The starting design is a nanobody that sits against a loop and a helix of its target, an archaeal (2Fe-2S)-binding protein.

Target sequence: MAKVYIINDDKWVDVPDGENLGKLDGQSSILFACHEGVCGSCLSHIVEGKENLEEPSDYEKQMLEMMGASEDQRLLCITKIKGGEVKVKQ

Starting nanobody: QVQLVESGGGLVQAGGSLRLSCTASGRTSSITFMAWFRQAPGKEREFLATVFTIYGSTYYMDSVKGRFTISRDKGKNTVYLQMDSLKPEDTAVYYCTAYVRYEGPFGYWGQGTQVTVSS

The predicted pose of the binder on its target:
């Protein structure tokens, strides 16, 4: 089980290894809507453990660039966690 | 700071059309995309469509693809949502949003405009 610390909620959420972080929808205060990486709702800062995330796909990279995202931001709805621990803030 | 004002909502019969407008003011040069969402009573807010300032790229959810068109007036800070072939299930408050480069994970939101589609 991977673990995600939601800084906004001051809590940990368990997610299966290799799972899409869209799984956090309904389990935290992090906003999700489209689940397709196009609306920006799930855009979040990766505060710690970014090495535990799969690298962004070419699609995610293009979307992040078009959105003007900071280097530490990911679209969680299309981000997979490999395992271990990650801390995120929205 | 960015302020957003939606307009163009109203009552329309099924099969009809409406055009919503959203005008941004303030520090609009750093807006990287604008989008439309809607919220029907008792439901969660639903994303509909996005238009990006880079290349004018647009994306639509399947539920509205082919019926709704998002567009941007390059000479103005205005985004439109042309809604055609309206159905009663399109009844909702429609919200415009804008995201500003590097300002964090949340965008700016307008007050919303009511769209009511009668059968």
């Amino acid at each position: 089980m991977a673990k995600v610390y939601i800084i906004n909620d001051d809590k940990w959420v368990d997610v299966p290894d290799g799972e899409n972080l869209g799984k956090l929808d309904g389990q935290s205060s992090i906003l999700f809507a489209c689940h397709e990486g196009v609306c920006g709702s799930c855009l979040s800062h990766i505060v710690e453990g970014k090495e535990n995330l799969e690298e962004p796909s070419d699609y995610e990279k293009q979307m992040l660039e078009m959105m003007g995202a900071s280097e530490d931001q990911r679209l969680l709805c299309i981000t997979k966690i490999k395992g271990g621990e990650v801390k995120v803030k929205q | 700071q960015v302020q957003l004002v939606e307009s163009g909502g109203g009552l329309v019969q099924a099969g009809g059309s409406l055009r919503l407008s959203c005008t941004a003011s303030g520090r609009t040069s750093s807006i990287t995309f604008m989008a439309w969402f809607r919220q029907a009573p008792g439901k969660e807010r639903e994303f509909l469509a996005t238009v990006f300032t880079i290349y004018g790229s647009t994306y639509y959810m399947d539920s509205v693809k082919g019926r709704f068109t998002i567009s941007r007036d390059k000479g103005k800070n205005t985004v439109y949502l042309q809604m055609d072939s309206l159905k009663p299930e399109d009844t909702a408050v429609y919200y415009c949003t804008a995201y500003v480069r590097y300002e964090g994970p949340f965008g700016y939101w307008g007050q919303g405009t009511q769209v009511t589609v009668s059968s």

Every structure here is computed, and every verdict on binding comes from a prediction of the interface, with nothing measured. Numbering is sequential along each chain and follows no antibody scheme.

The binder's framework residue F47 rests on the target's loop at C34, V38 and C39. Binder T32, F33, F52 and I54, from CDR1 and CDR2, cover the target's helical methionines M63, M66 and M67. In CDR3, binder Y102 makes a backbone hydrogen bond with target G68, while P105 and F106 reach target L43, Q90 and L31. Each variant is built on the running best and compared with it.

Q: Would Y99R with F106W be a predicted gain or loss for binding?

A: A loss. In the binder's CDR3, position 99 has no lasting contact as either tyrosine or arginine. F106 lies against target L31, which the bulkier tryptophan only grazes. That poorer fit may be the cost, although the substitutions are not separated here. The starting design stays.

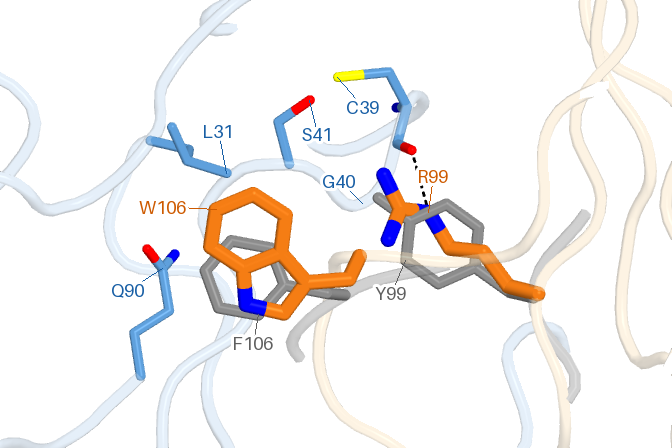
Y99R and F106W near target L31, C39, G40, S41 and Q90, with old side chains gray, new ones orange and target residues blue. These views use one predicted model apiece and draw its polar contacts as dashes; the text counts only contacts that most of the models share.

Q: What do F52Y and T53W do to the modelled interaction?

A: They tighten it. In the binder's CDR2, Y52 keeps the phenylalanine's contacts with target M63, M66 and M67 and adds a hydrogen bond to the backbone of target V38. Position 53 has no steady contact before or after. The added hydroxyl is the likelier explanation, but both substitutions go forward together in the new running best.

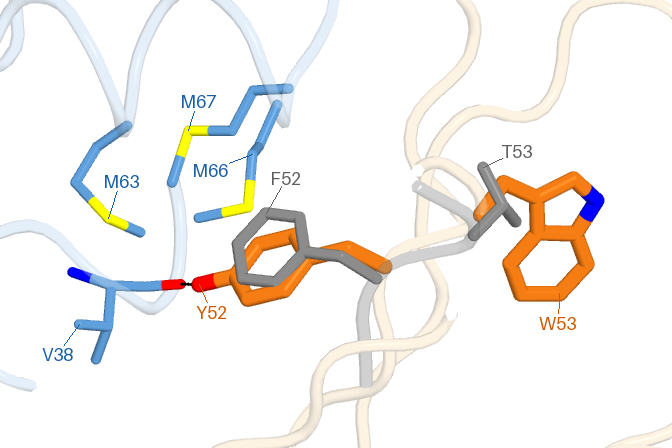
F52Y and T53W with target V38, M63, M66 and M67.

Q: What is the net effect on predicted binding of Y52W with I54A?

A: A large net loss, and both are dropped. The variant cannot be placed on the target with confidence, so its contacts are unknown. Tryptophan removes the hydroxyl at binder 52 and adds bulk beside the target's methionines, while alanine trims away the side chain that met target M66. Either could matter.

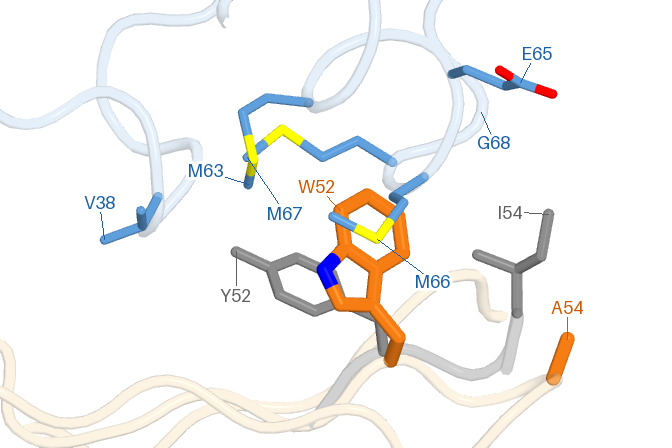
Y52W and I54A, laid onto the earlier design's pose, with target V38, M63, M66 and M67.

Q: Is predicted binding preserved, improved or reduced following Y52N, Y99L and E103S?

A: Greatly reduced, with no reliable pose, so the running best stands. Asparagine is probably too short to replace binder Y52 between target V38 and the methionines. In the running best, binder Y99 meets target L43 and hydrogen-bonds to Q73, as does the backbone of binder E103. The blame cannot be divided.

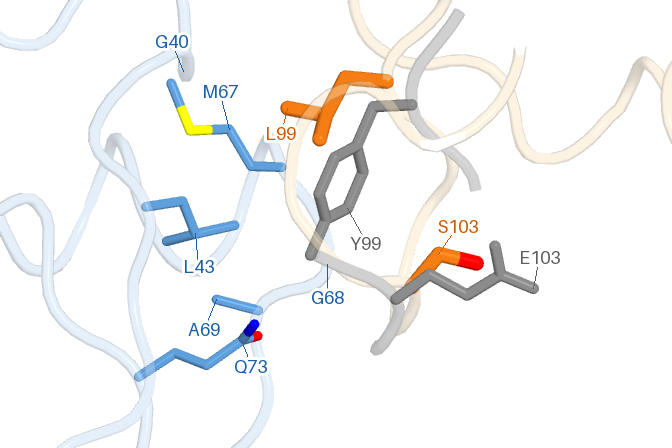
Y99L and E103S with target G40, L43, M67 and Q73.

Q: How should we characterise the computed effect of F33V, R101E and E103Q?

A: Unfavourable, and none is kept. In the binder's CDR1, F33 spans target C39 and M67, whereas valine reaches only M67. Binder 101 touches target G68 with either charge, and binder 103 loses its backbone hydrogen bond to target Q73. The lost contacts may explain the result.

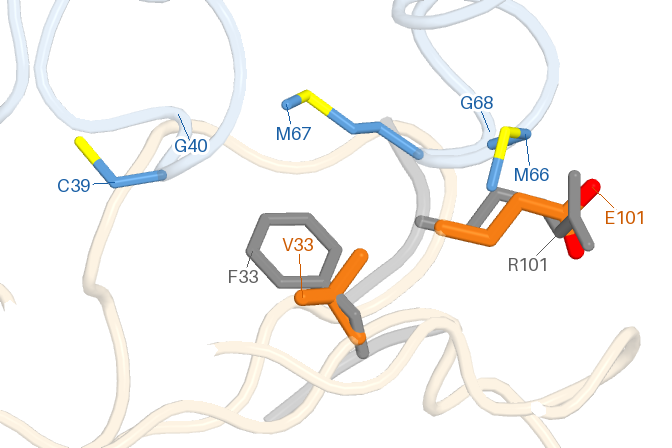
F33V and R101E with target C39, G40, M66, M67 and G68.

Q: Would E103H be a gain or a loss for predicted binding?

A: Neither one. Histidine at binder 103 only brushes target Q73, where the glutamate's backbone made a hydrogen bond. Neither that bond nor the negative charge seems essential. E103 stays.

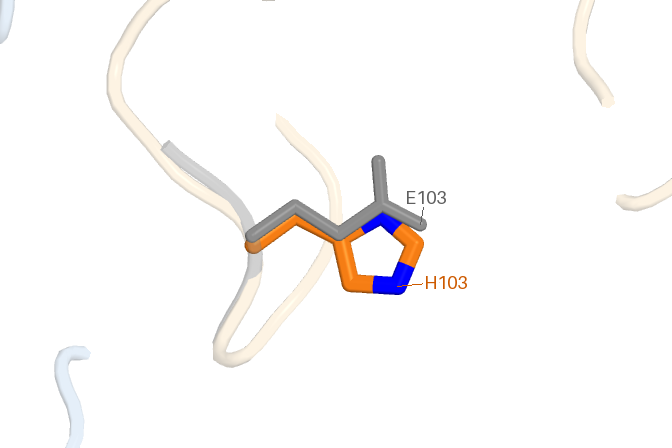
E103H, with no target residue close enough to be drawn.

Q: What is F106I expected to do to the interaction?

A: It tightens it. In the running best, binder F106 lies against target C39, G40 and S41, while isoleucine touches only G40. The contacts do not explain the gain, though a smaller hydrophobic side chain may sit more easily beside this loop, which would also fit the earlier tryptophan result. I106 is carried forward.

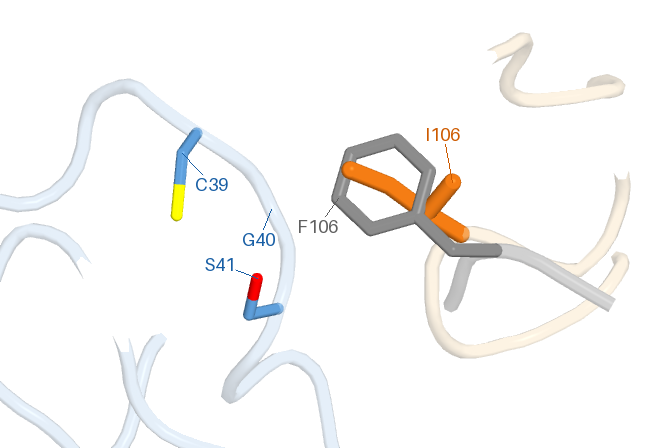
F106I with target C39, G40 and S41.

Q: What net effect is predicted when the running best takes T50N and Y102W?

A: A large net loss, and both are discarded. In CDR2, binder N50 hydrogen-bonds to the backbone of target V38, which the threonine only skims. But binder Y102 lies along target G68, A69 and S70, bonded backbone to backbone with G68, and tryptophan keeps none of this. Binder Y52 also leaves target M67. The displaced CDR3 contact is a plausible cause, though N50 may contribute.

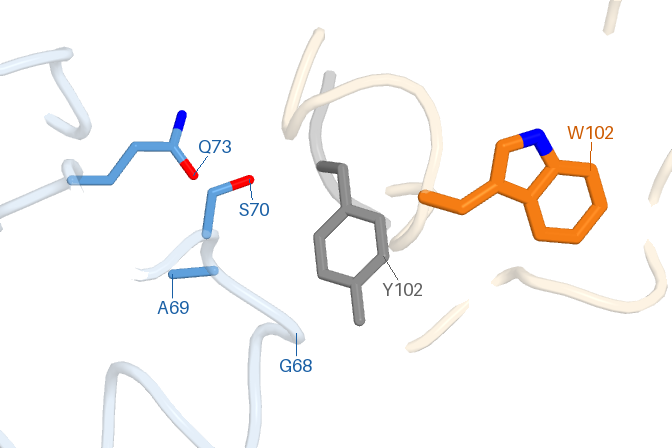
Y102W with target G68, A69, S70 and Q73.

Q: Does Y99R alone preserve, improve or reduce modelled binding?

A: It preserves it. Binder Y99 now rests on target L43 and M67. Arginine gives up L43 but stays on M67 and hydrogen-bonds to its backbone, while binder Y52 slips off M67. The exchange appears even, and the running best is unchanged.

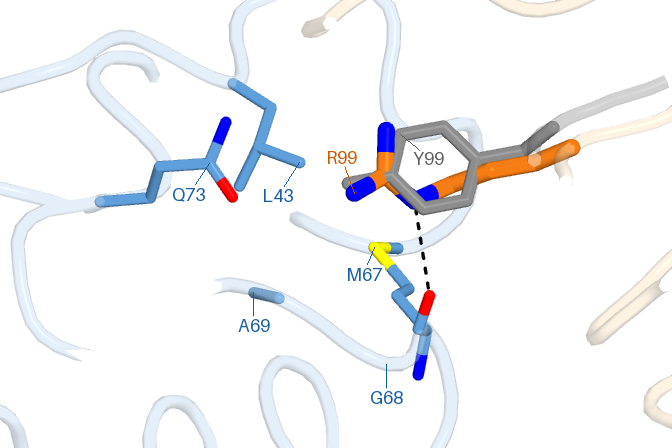
Y99R with target L43, M67, G68, A69 and Q73.

Q: How would we describe the effect of S57T on predicted binding?

A: Neutral. Serine and threonine at this binder CDR2 position both lie just at the edge of target M66, so the extra methyl group seems to have little to do. S57 remains.

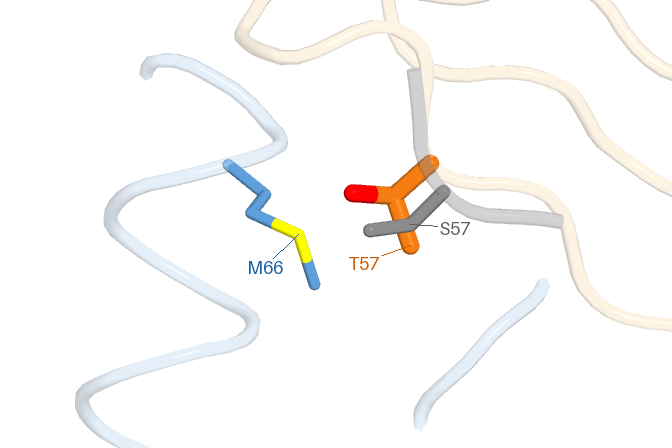
S57T with target M66.

Q: Would F33W with Y59R be a computed gain or loss?

A: A loss, so neither is kept. Binder W33 adds contacts with target G40 and L43 and a hydrogen bond to the C39 backbone, but binder Y102 comes away from target G68 and A69. In CDR2, binder R59 stays on target V38 yet loses the tyrosine's hydrogen bond to E36, despite having the complementary charge. What the larger ring gains may be paid for by its neighbours.

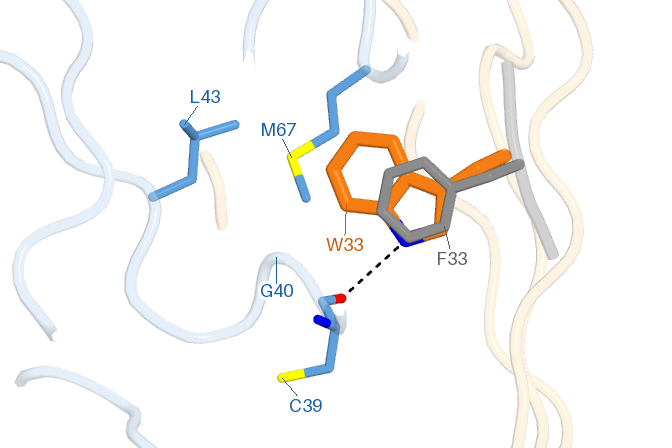
F33W with target C39, G40, L43 and M67.

Q: What do F33Q, Y99R and Y102G together do to the predicted interaction?

A: They tighten it, and all three enter the running best. Binder Q33 trades the ring's contacts with target C39 and M67 for a hydrogen bond to the V38 backbone. Binder R99 only grazes target L43 and M67. Binder G102 sheds the tyrosine's packing but keeps the backbone bond to target G68. Less aromatic bulk may let the polar groups settle into place, though no single substitution can claim the gain.

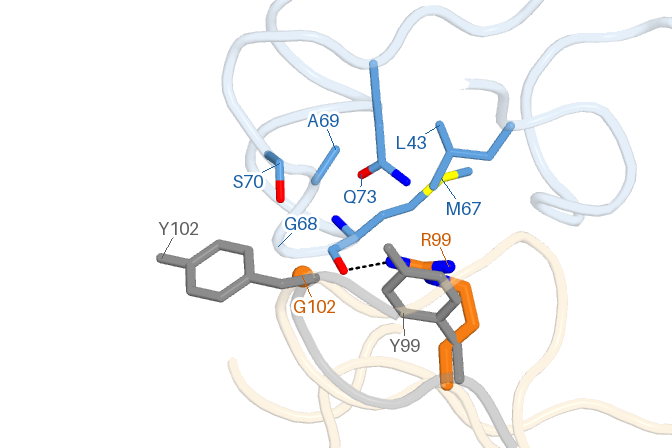
Y99R and Y102G with target L43, M67, G68, A69, S70 and Q73.

Q: What is the net effect of P105N on computed binding?

A: No net effect. Asparagine at binder 105 keeps the proline's contact with target Q90 and adds S41. This part of CDR3 seems to accept either a rigid ring or a small polar group. P105 stays.

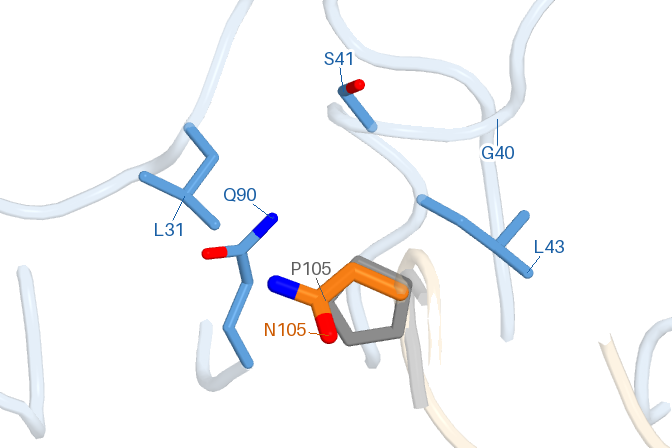
P105N with target L31, G40, S41, L43 and Q90.

Q: Is predicted binding preserved, improved or reduced following Y52K?

A: Sharply reduced, with no trustworthy pose, and Y52 is retained. This substitution isolates binder 52, whose tyrosine lies on target M66 and M67 and hydrogen-bonds to the V38 backbone. Lysine offers a flexible, charged chain to a largely nonpolar site. Together with the tryptophan and asparagine variants, this suggests a need for a ring of about tyrosine's size.

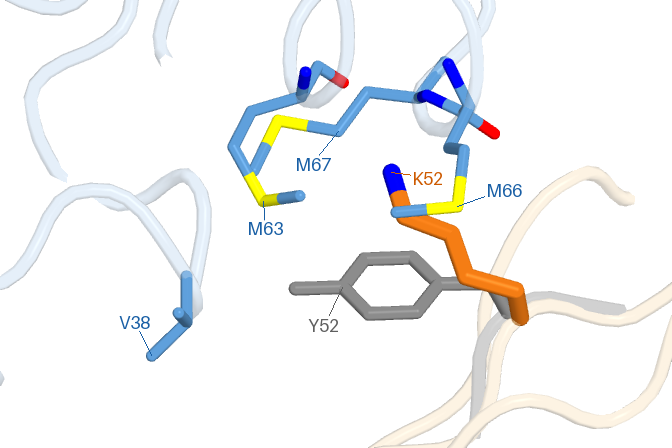
Y52K, laid onto the earlier design's pose, with target V38, M63, M66 and M67.

Q: How should we characterise the modelled effect of Q33W?

A: Strongly unfavourable, so Q33 stays. Tryptophan at binder 33 touches target C39 but loses the glutamine's hydrogen bond to the V38 backbone. Both variants with W33 fare worse, which suggests that the ring is too bulky here, whatever contacts it makes.

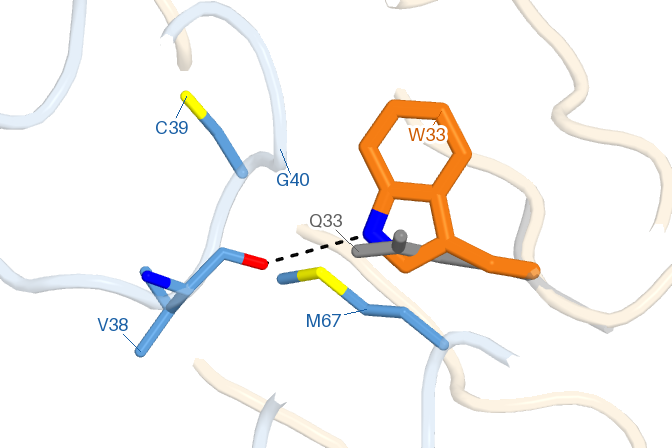
Q33W with target V38, C39, G40 and M67.

Q: Would T50Y, Y55H and Y59Q be a predicted gain or loss?

A: A large loss, with no dependable pose, and all are dropped. In the running best's CDR2, Y55 rests on target M66 and hydrogen-bonds to E65, while Y59 rests on target V38 and hydrogen-bonds to E36. Replacing both puts those contacts at risk, and tyrosine at binder 50 may crowd target V38. The causes cannot be separated.

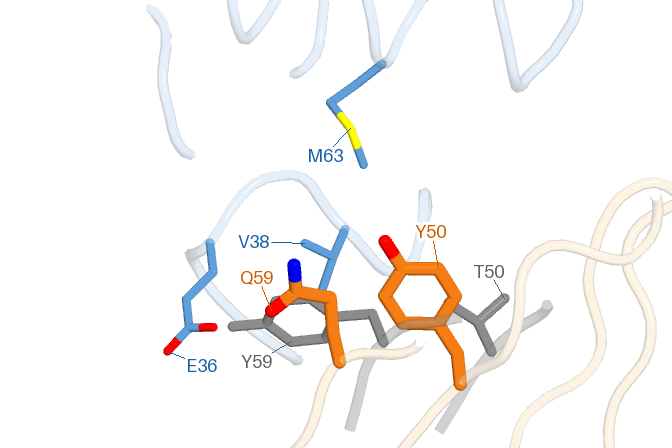
Y59Q and T50Y with target E36, V38 and M63.

Q: What are I54E and G107A expected to do to the interaction?

A: They tighten it, and both are kept. By now neither binder 54 in CDR2 nor binder 107 in CDR3 holds a steady target contact, before or after substitution, so the contacts give no explanation. Glutamate may suit an exposed position and alanine may stiffen the loop, but both ideas are conjecture.

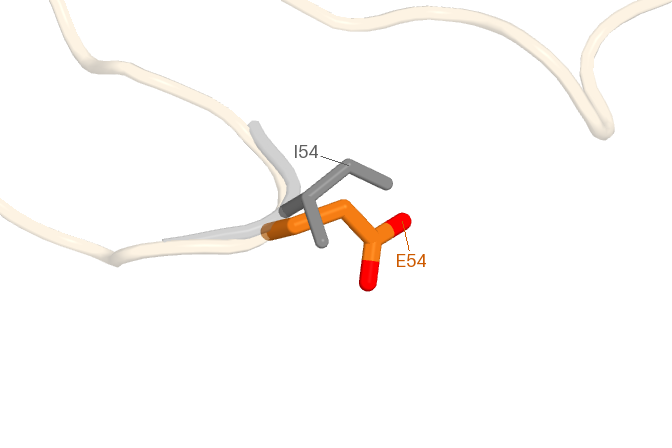
I54E, with no target residue close enough to be drawn.

That variant is the overall best. It carries F33Q, F52Y, T53W, I54E, Y99R, Y102G, F106I and G107A, and its predicted binding is far better than the starting design's, with a confidently modelled interface.

Final nanobody: QVQLVESGGGLVQAGGSLRLSCTASGRTSSITQMAWFRQAPGKEREFLATVYWEYGSTYYMDSVKGRFTISRDKGKNTVYLQMDSLKPEDTAVYYCTARVRGEGPIAYWGQGTQVTVSS

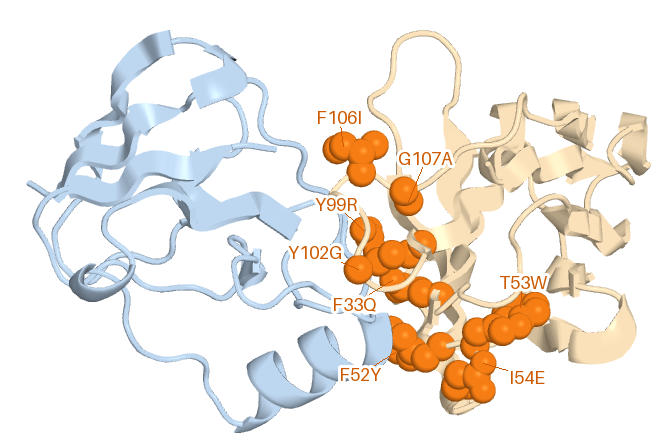
The whole final complex, with the target pale blue, the binder pale orange and the side chains that differ from the start as orange spheres.

What does this target want from a binder? The predictions favour nonpolar cover for its C34–C39 loop and its helical M66 and M67, combined with hydrogen bonds to its backbone. Binder Y52 supplies both, lying on the methionines and bonding to target V38. Binder Q33 bonds to that same residue, and T32 to the backbone of target M67. Aromatic rings at binder F37, F47 and Y59 cover the loop, with Y59 also bonding to target E36, and binder Y55 rests on target M66.

In the binder's CDR3, the favoured design has glycine at 102, whose backbone pairs with target G68, and a moderate hydrophobic side chain, isoleucine, at 106. Binder R99 ends up against target L43 and M67 and bonded to the G40 backbone, although it is neutral when introduced alone. Binder 57, 103 and 105 tolerate the single substitutions tried.

The predictions argue most clearly against lysine at binder 52 and tryptophan at 33. With less certainty, because other substitutions accompany them, they also disfavour tryptophan at binder 52, 102 or 106, asparagine at 52, and replacing T50 or Y59. On this surface, they tend to favour a well-placed hydrogen bond over a larger ring.